The surface that this minibinder covers on a NUDIX hydrolase from Halobacteriales is largely acidic. Glutamates from helices, strands and loops surround a patch of phenylalanine, leucine and glycine residues, and a helix alongside presents an arginine among its carboxylates.

The target sequence is: MGDDGPDGGSDAVIDDGDPETAVRTWRTGGELRRERTHRLSAEEFAEACDRVDGENGLEWGVGALVEHDGRVLLVREEGRWLLPGGEVETGESHGEALVREVREETGIDVTPDERLAVVRNVLRHGDDERSFRFAIHRATAESTALANDPGLADEAIEAVRWASELPEDTLDRDLLCRLLGNGWG

The starting design, 63 residues in three helices, is: MDDFKVLLLFLMASERLNAIRREGSEDSAERVARYKARFQRSWGPMAEKNEDLGRFLQLLLNS

Modelled complex:
């Protein structure tokens, strides 16, 4: 019984510009699951494996869905909007990572709450595969003032915003719309 | 920069380039070059101090 598999209770979407690329979304116990497959060249895969398999071993990242007064907290990195977040470090709980990353990237203190979704990134080259996961948690803002110099702790952050709608170039935008509910778009 | 962020940013950039190419507009090549230039500007300073970022940057720019 594969009720937790890619086919369980949700639509599978194949990217019509690349038939070997797939984004699949399903629900498990009230939580949304997404699997995104990335086809990599041999060199790209080797470098990615060094990250996933290395001594620090990449396993989990976390992102915070912080909603306040009809707005959601977003950061801009490398030409895309996404949830604030980052890697869970050795010895750190997901909640601790979430609080740390959100503060570093946005200046906002948050209280972590329930996990809403897990996105699994699958990296492929030929028959070889690696993966890492990104957990999306609801979080409550304890303050709303944004940092004056976004990216002080992370030089890749280009901007931080309380957004009243999700920009078109938001990572996993349709998933976030589903998590935020009707009226988001 | 942690390994999650490095890898995630690379995957996001690669996916964006692929999306631009799939759109197939007349200015596709210019849009690809513009995006690569943004990526290089964002990652360039960090890549000078981080060998792994430098390799991902080169892989992206050569794609």
């Amino acid at each position: 019984m594969g009720d937790d598999g890619p086919d369980g209770g949700s639509d599978a979407v194949i990217d019509d510009g690349d038939p070997e690329t797939a984004v699949r979304t399903w629900r498990t116990g009230g939580e949304l699951r997404r699997e995104r497959t990335h086809r990599l060249s041999a060199e790209e895969f080797a470098e990615a494996c060094d990250r996933v398999d290395g001594e620090n071993g990449l396993e989990w990242g976390v992102g915070a869905l912080v909603e306040h007064d009809g707005r959601v907290l977003l950061v801009r990195e490398e030409g895309r909007w996404l949830l604030p977040g980052g890697e869970v470090e050795t010895g750190e709980s997901h909640g601790e990572a979430l609080v740390r990353e959100v503060r570093e990237e946005t200046g906002i203190d948050v209280t972590p709450d329930e996990r809403l979704a897990v996105v699994r990134n699958v990296l492929r080259h030929g028959d070889d595969e690696r993966s890492f996961r990104f957990a999306i948690h609801r979080a409550t803002a304890e303050s709303t003032a944004l940092a004056n110099d976004p990216g002080l702790a992370d030089e890749a952050i280009e901007a931080v915003r309380w957004a009243s709608e999700l920009p078109e170039d938001t990572l996993d935008r349709d998933l976030l719309c589903r998590l935020l509910g009707n009226g988001w778009g | 920069m942690d390994d999650f962020k490095v890898l995630l940013l690379f995957l996001m950039a690669s996916e964006r380039l692929n999306a631009i190419r799939r759109e197939g507009s007349e200015d596709s090549a210019e849009r690809v070059a513009r995006y690569k230039a943004r990526f290089q500007r964002s990652w360039g300073p960090m890549a000078e101090k981080n060998e792994d970022l430098g390799r991902f940057l080169q892989l992206l720019l050569n794609s």

Every structure and every verdict on binding below comes from computation, and none from experiment. Each step applies one or more binder mutations to the incumbent, the best design so far.

At the outset, the binder's first helix lays F4, L7 and L11 around target F132, while its K5 pairs with target E77 and E105. The second helix contributes W43 and M46 against target loops. The third sets D52, R55, F56 and L59 along the target helix bearing E43, E44, E47 and R51.

The first step, D2S, has no appreciable predicted effect on binding. In the loop before the first helix, the aspartate hydrogen-bonds to the backbone of target E87 but lies near the negative charges of both E87 and E101. Serine only grazes E87, so relief from repulsion may offset the lost bond. The starting design remains the incumbent.

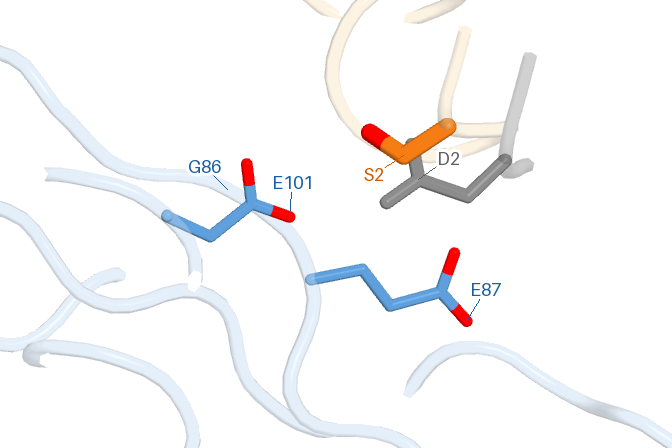
D2S beside target G86, E87 and E101, with the old side chain in gray, the new one in orange and target residues in blue. Only one of the repeated predictions is pictured each time, with dashes for its possible hydrogen bonds; the description keeps to bonds found in a majority of the models.

Next comes L7Y; relative to the incumbent, predicted binding improves. This first-helix leucine rests on target A48 and F132, whereas tyrosine spans R51, L58, L123 and F132. The binder shifts, and its S14 gains a hydrogen bond to target E44. Broader coverage of the nonpolar patch plausibly explains the gain, and L7Y is carried forward.

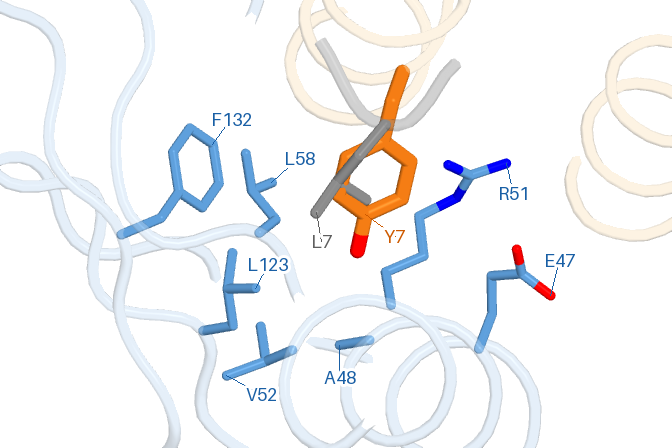
L7Y among target A48, R51, L58, L123 and F132.

Under L8R, modelled affinity for the target holds steady. Leucine, also on the first helix, touches target F132 and L171; arginine keeps L171 and forms a salt bridge with E77. However, the pose moves and binder K5 loses its own bridge to that glutamate, so one ion pair seems merely to replace another. The incumbent stands.

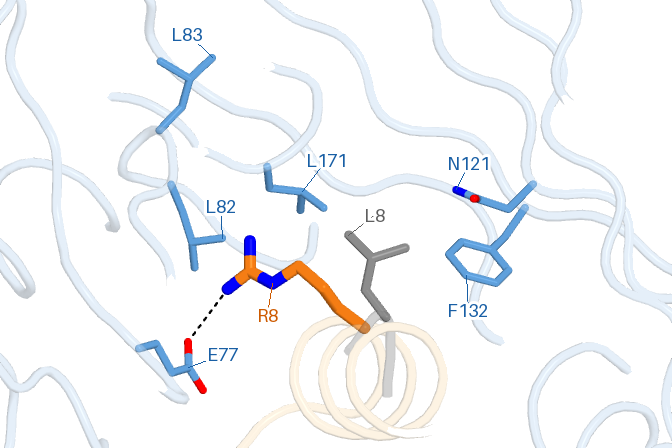
L8R near target E77, L82, F132 and L171.

L11Y is predicted to be strongly unfavorable. The leucine sits midway along the first helix among target H38, L40, L123 and F132, and with tyrosine the binder cannot be placed reliably. The recess may be too tight for an aromatic ring, and leucine is retained.

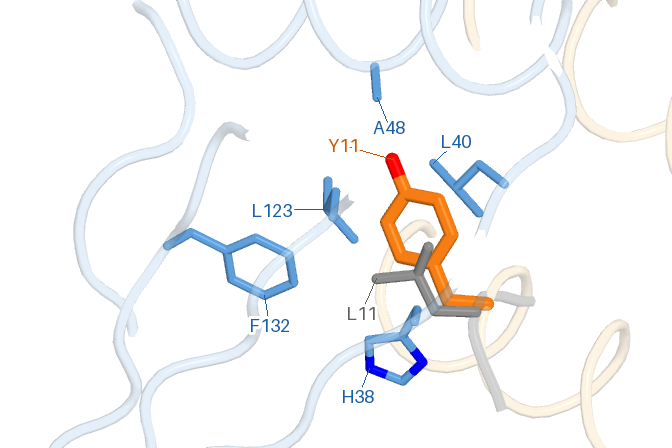
L11Y with target H38, L40, L123 and F132.

With K5Y, computed binding is essentially unchanged. Lysine's salt bridges to target E77 and E105 give way to ring contacts with L82, G85 and F134, and its hydrogen bond to the target backbone moves from G85 to L83. Packing appears to compensate for the lost charge pairing without surpassing it, so lysine stays.

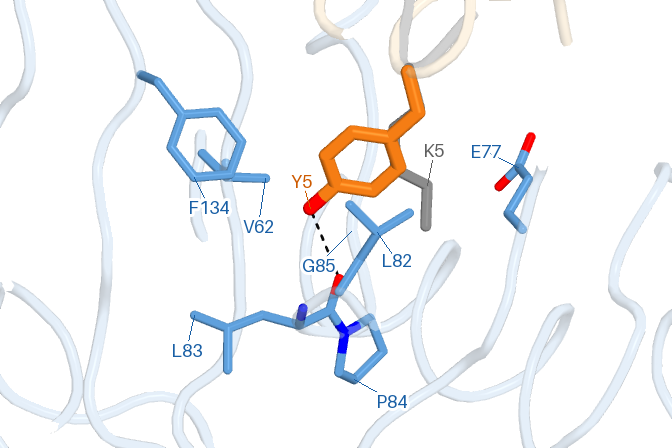
K5Y beside target E77, L82, L83, G85 and F134.

Under F10M+E15F+F56L, expected affinity drops sharply. In the incumbent, first-helix F10 and E15 lie against target E44 and T21 respectively, and third-helix F56 covers target E47 and R51. The variant has no dependable bound arrangement, and the loss cannot be assigned to any one mutation. None is kept.

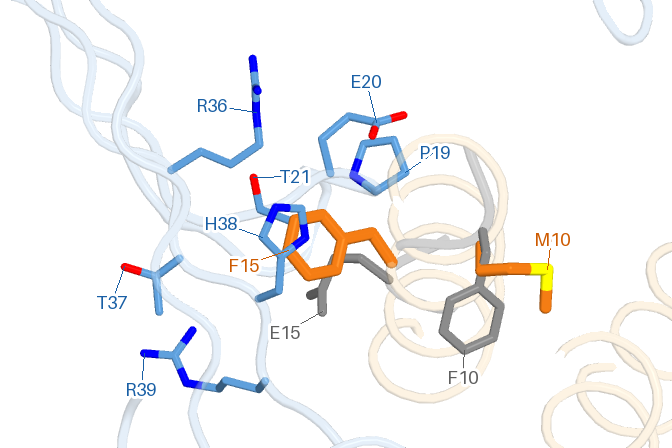
E15F and F10M, superimposed on the incumbent's pose, near target E20, T21, H38 and R39.

L11F is strongly unfavorable in the prediction. Leucine's fit against target H38, L40, L123 and F132 again gives way to an uncertain placement. Because phenylalanine lacks tyrosine's hydroxyl and fares similarly, ring size or shape is a likelier problem than polarity. Leucine remains.

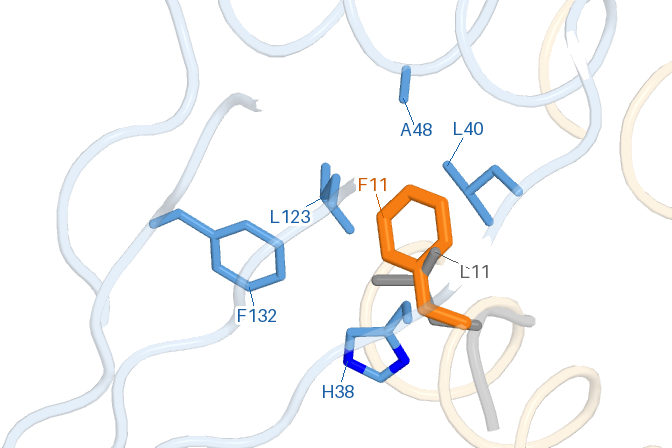
L11F with target H38, L40, L123 and F132.

For L59K, predicted binding deteriorates greatly. This third-helix leucine lies on target E43 and E47, where a lysine might seem complementary, yet no convincing complex emerges. Glutamates have nonpolar methylene groups beneath their charges, and leucine may cover these better than a flexible, solvated lysine. The mutation is dropped.

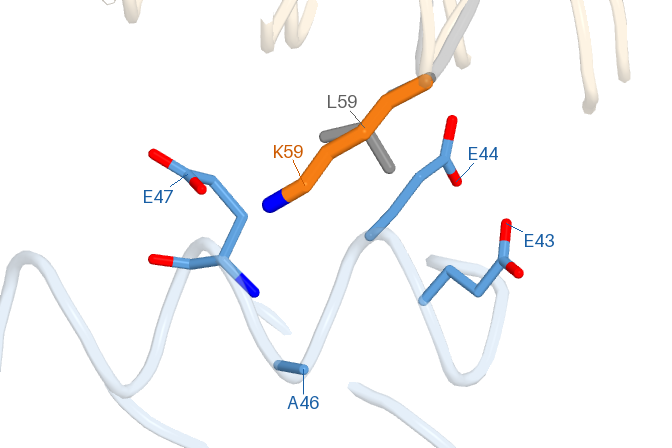
L59K, superimposed on the incumbent's pose, beside target E43, E44 and E47.

Under L59G, modelled affinity also falls steeply. Glycine removes the side chain that met target E43 and E47, and the binder's position becomes uncertain. Lost packing would fit both substitutions here, although glycine may additionally loosen the helix. The incumbent keeps leucine.

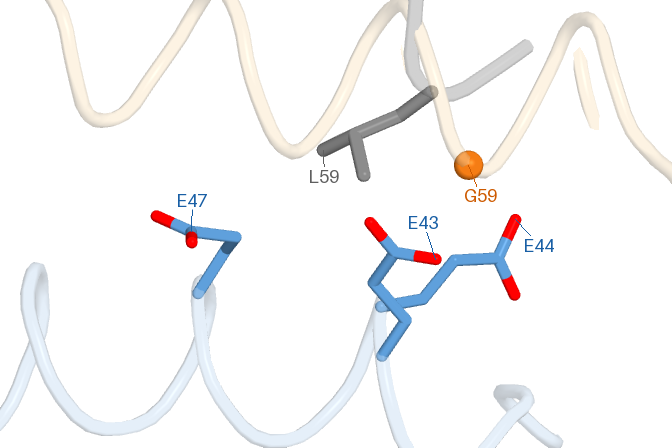
L59G opposite target E43, E44 and E47.

L9Y is computed to be highly unfavorable. The first-helix leucine contacts target E78 and R80, while the tyrosine variant yields no trustworthy pose. Crowding is possible, but there are no new contacts from which to judge. The mutation is not retained.

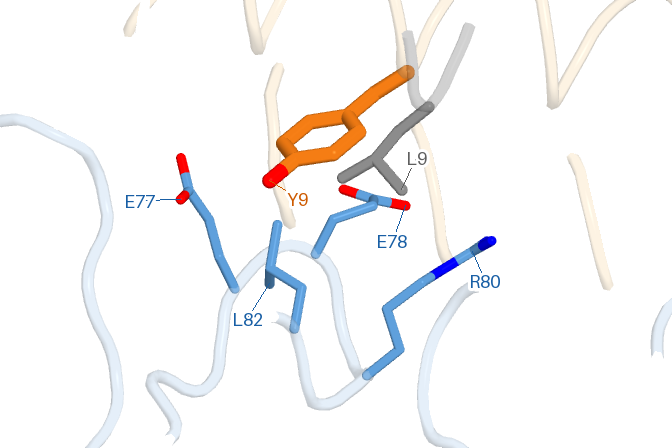
L9Y near target E77, E78, R80 and L82.

The next entry is R55N; against the incumbent, predicted binding deteriorates markedly. Arginine on the third helix lies along target E47 and forms a salt bridge with it, whereas the shorter, neutral asparagine scarcely reaches it. Binder L8 also loses target F132, and binder N18 its hydrogen bond to the backbone of target R39. The ion pair probably helps seat the whole binder, and arginine stays.

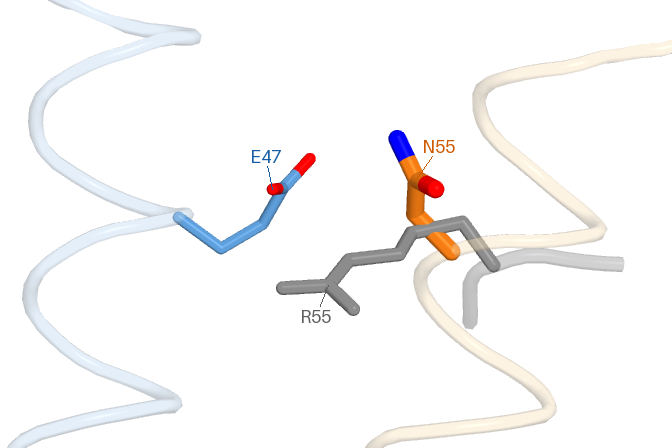
R55N facing target E47.

Under D3N+Y7L+F39L, predicted affinity goes up. Binder D3 had only brushed target R51; asparagine rests against it and hydrogen-bonds to its backbone, while its own backbone bonds to target E87. Unlike a carboxylate, an amide can donate a hydrogen bond, which may suit this spot. Position 7 returns to leucine, giving up target L58 and L123 and lying on A48, R51 and F132. On the second helix, F39 had no stable contact, and leucine just skims target E78. The pose shifts as well, so credit cannot be apportioned. All three mutations enter the incumbent.

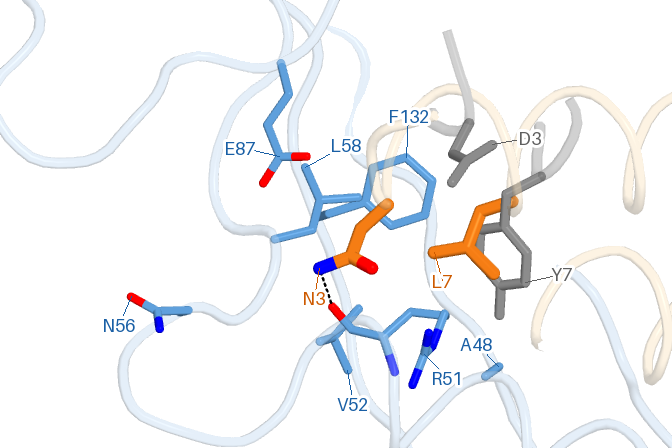
Y7L and D3N among target A48, R51, L58, E87 and F132.

L8R, applied to this new incumbent, is predicted to be favorable. Leucine now makes only glancing contacts, whereas arginine bridges to target E77 and leans on L82. Binder K5 again surrenders target E77, but this time gains a salt bridge to target E101 and contact with D154. The difference from the earlier step probably lies in context: there is little leucine packing to sacrifice, and both cations find partners. L8R is carried forward.

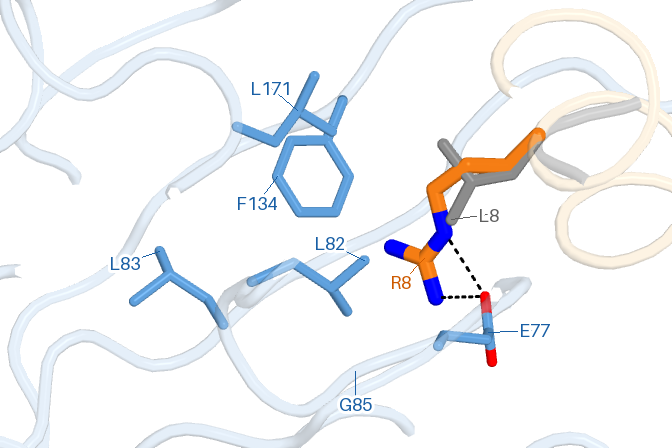
L8R near target E77, L82 and L171.

With F4E+M46Y+K49Y, computed binding deteriorates. Glutamate occupies much of the phenylalanine's site but loses target F132 and the backbone hydrogen bond to E87. On the second helix, Y46 exchanges methionine's contacts with target E155 and A156 for E78 and a hydrogen bond to E158, while Y49 forfeits lysine's salt bridge to target E155. Placing an acid in a nonpolar site and removing a cation could both be costly, but the step does not separate them. The incumbent is unchanged.

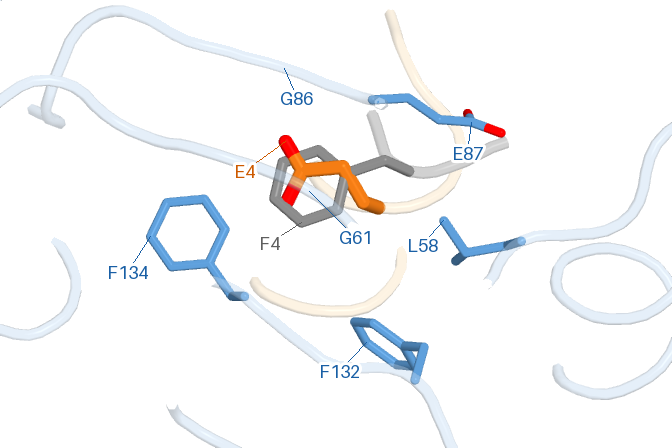
F4E among target L58, G61, G86, E87, F132 and F134.

Under N3W, expected affinity goes down. Tryptophan still lies against target R51 but lacks asparagine's hydrogen bond to its backbone, and neighboring binder F4 loses its backbone bond to target E87. Hydrogen-bond geometry seems to matter more here than added surface, and asparagine is kept.

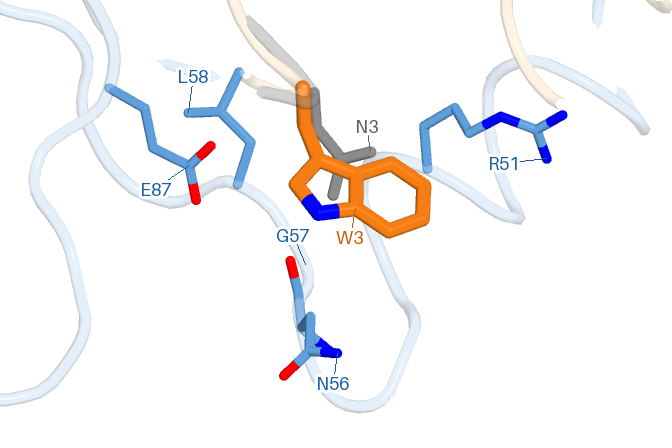
N3W beside target R51, N56, L58 and E87.

F4W+D52H+F56N is modelled as strongly unfavorable. Tryptophan touches the same target residues as F4, though without the backbone bond to E87. Histidine replaces the salt bridge from binder D52 to target R51 with a hydrogen bond, and asparagine at binder position 56 gives up nearly all the ring's packing on target E47 and R51. A weakened third-helix contact is plausible, but tryptophan may contribute too. All three are discarded.

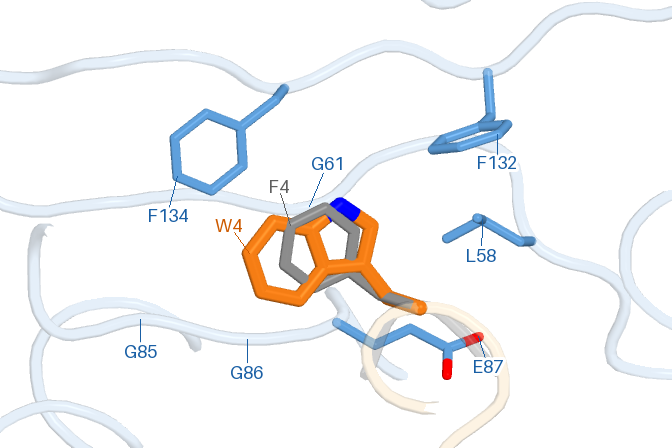
F4W among target L58, G61, G86, E87, F132 and F134.

For L9Y+Y35M+P45W, predicted binding is weaker than the incumbent's. Binder L9 had touched target E77 and A156; tyrosine contacts E77 and E78 and hydrogen-bonds to the former. On the second helix, M35 loses tyrosine's hydrogen bond to target E78, and W45 reaches target A156 where proline had no lasting contact. Binder K5 returns to target E77 at the expense of its bridges to E101 and D154, which may outweigh the additions. No single cause is isolated, and the set is dropped.

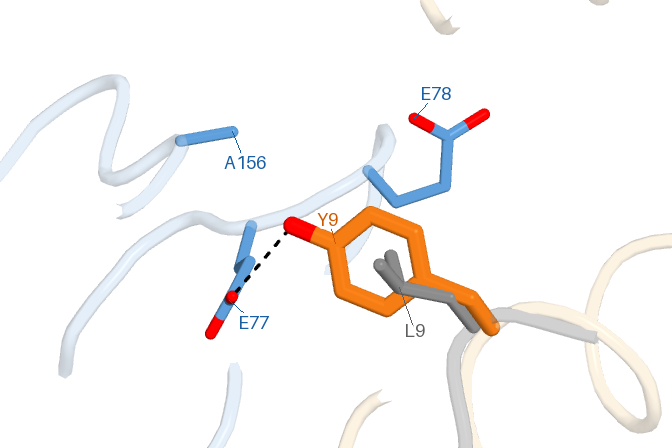
L9Y near target E77, E78 and A156.

Under F4Y, computed affinity holds steady. Tyrosine preserves the ring contacts with target L58, G86, E87, F132 and F134, losing G61 and the backbone bond to E87. The site apparently tolerates the hydroxyl without profiting from it, so phenylalanine stays.

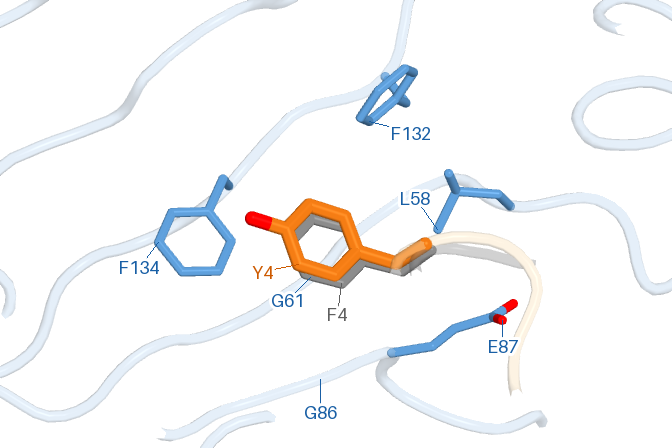
F4Y among target L58, G61, G86, E87, F132 and F134.

The highest-ranked design of the series differs from the start by D3N+L8R+F39L. It is predicted to bind far better than the starting design, with a confidently modelled interface.

Its sequence is: MDNFKVLRLFLMASERLNAIRREGSEDSAERVARYKARLQRSWGPMAEKNEDLGRFLQLLLNS

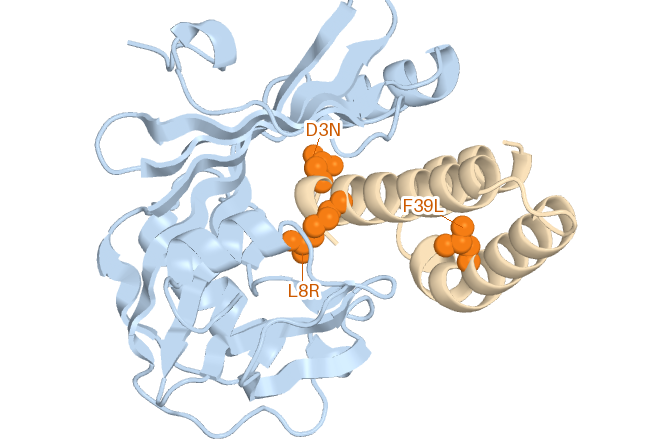
The final complex, with the target in pale blue, the binder in pale orange and the side chains of D3N, L8R and F39L as orange spheres.

Taken together, the predictions favor a fitted nonpolar center bordered by cations. On the binder's first helix, this means phenylalanine or tyrosine at position 4 over target L58, F132 and F134, and leucine at 11 against target H38 and L123. Position 7 accepts leucine or tyrosine, with tyrosine ahead in the only direct comparison. Asparagine at 3 supplies a hydrogen bond to the backbone of target R51. Positive charges appear most useful when each has its own partners: binder R8 with target E77, and binder K5 with target E101, E105 and D154. On the third helix, the models favor arginine at 55 against target E47 and leucine at 59 across the neighboring glutamates. Binder D52 and F56 also engage that helix, though they were changed only in combination.

The predictions argue against aromatic rings at binder position 11, tyrosine at 9, tryptophan at 3, a short neutral residue at 55 and, less certainly, an acid at 4. They also disfavor both glycine and lysine at 59, so even on this acidic surface a well-packed leucine can be worth more than another positive charge.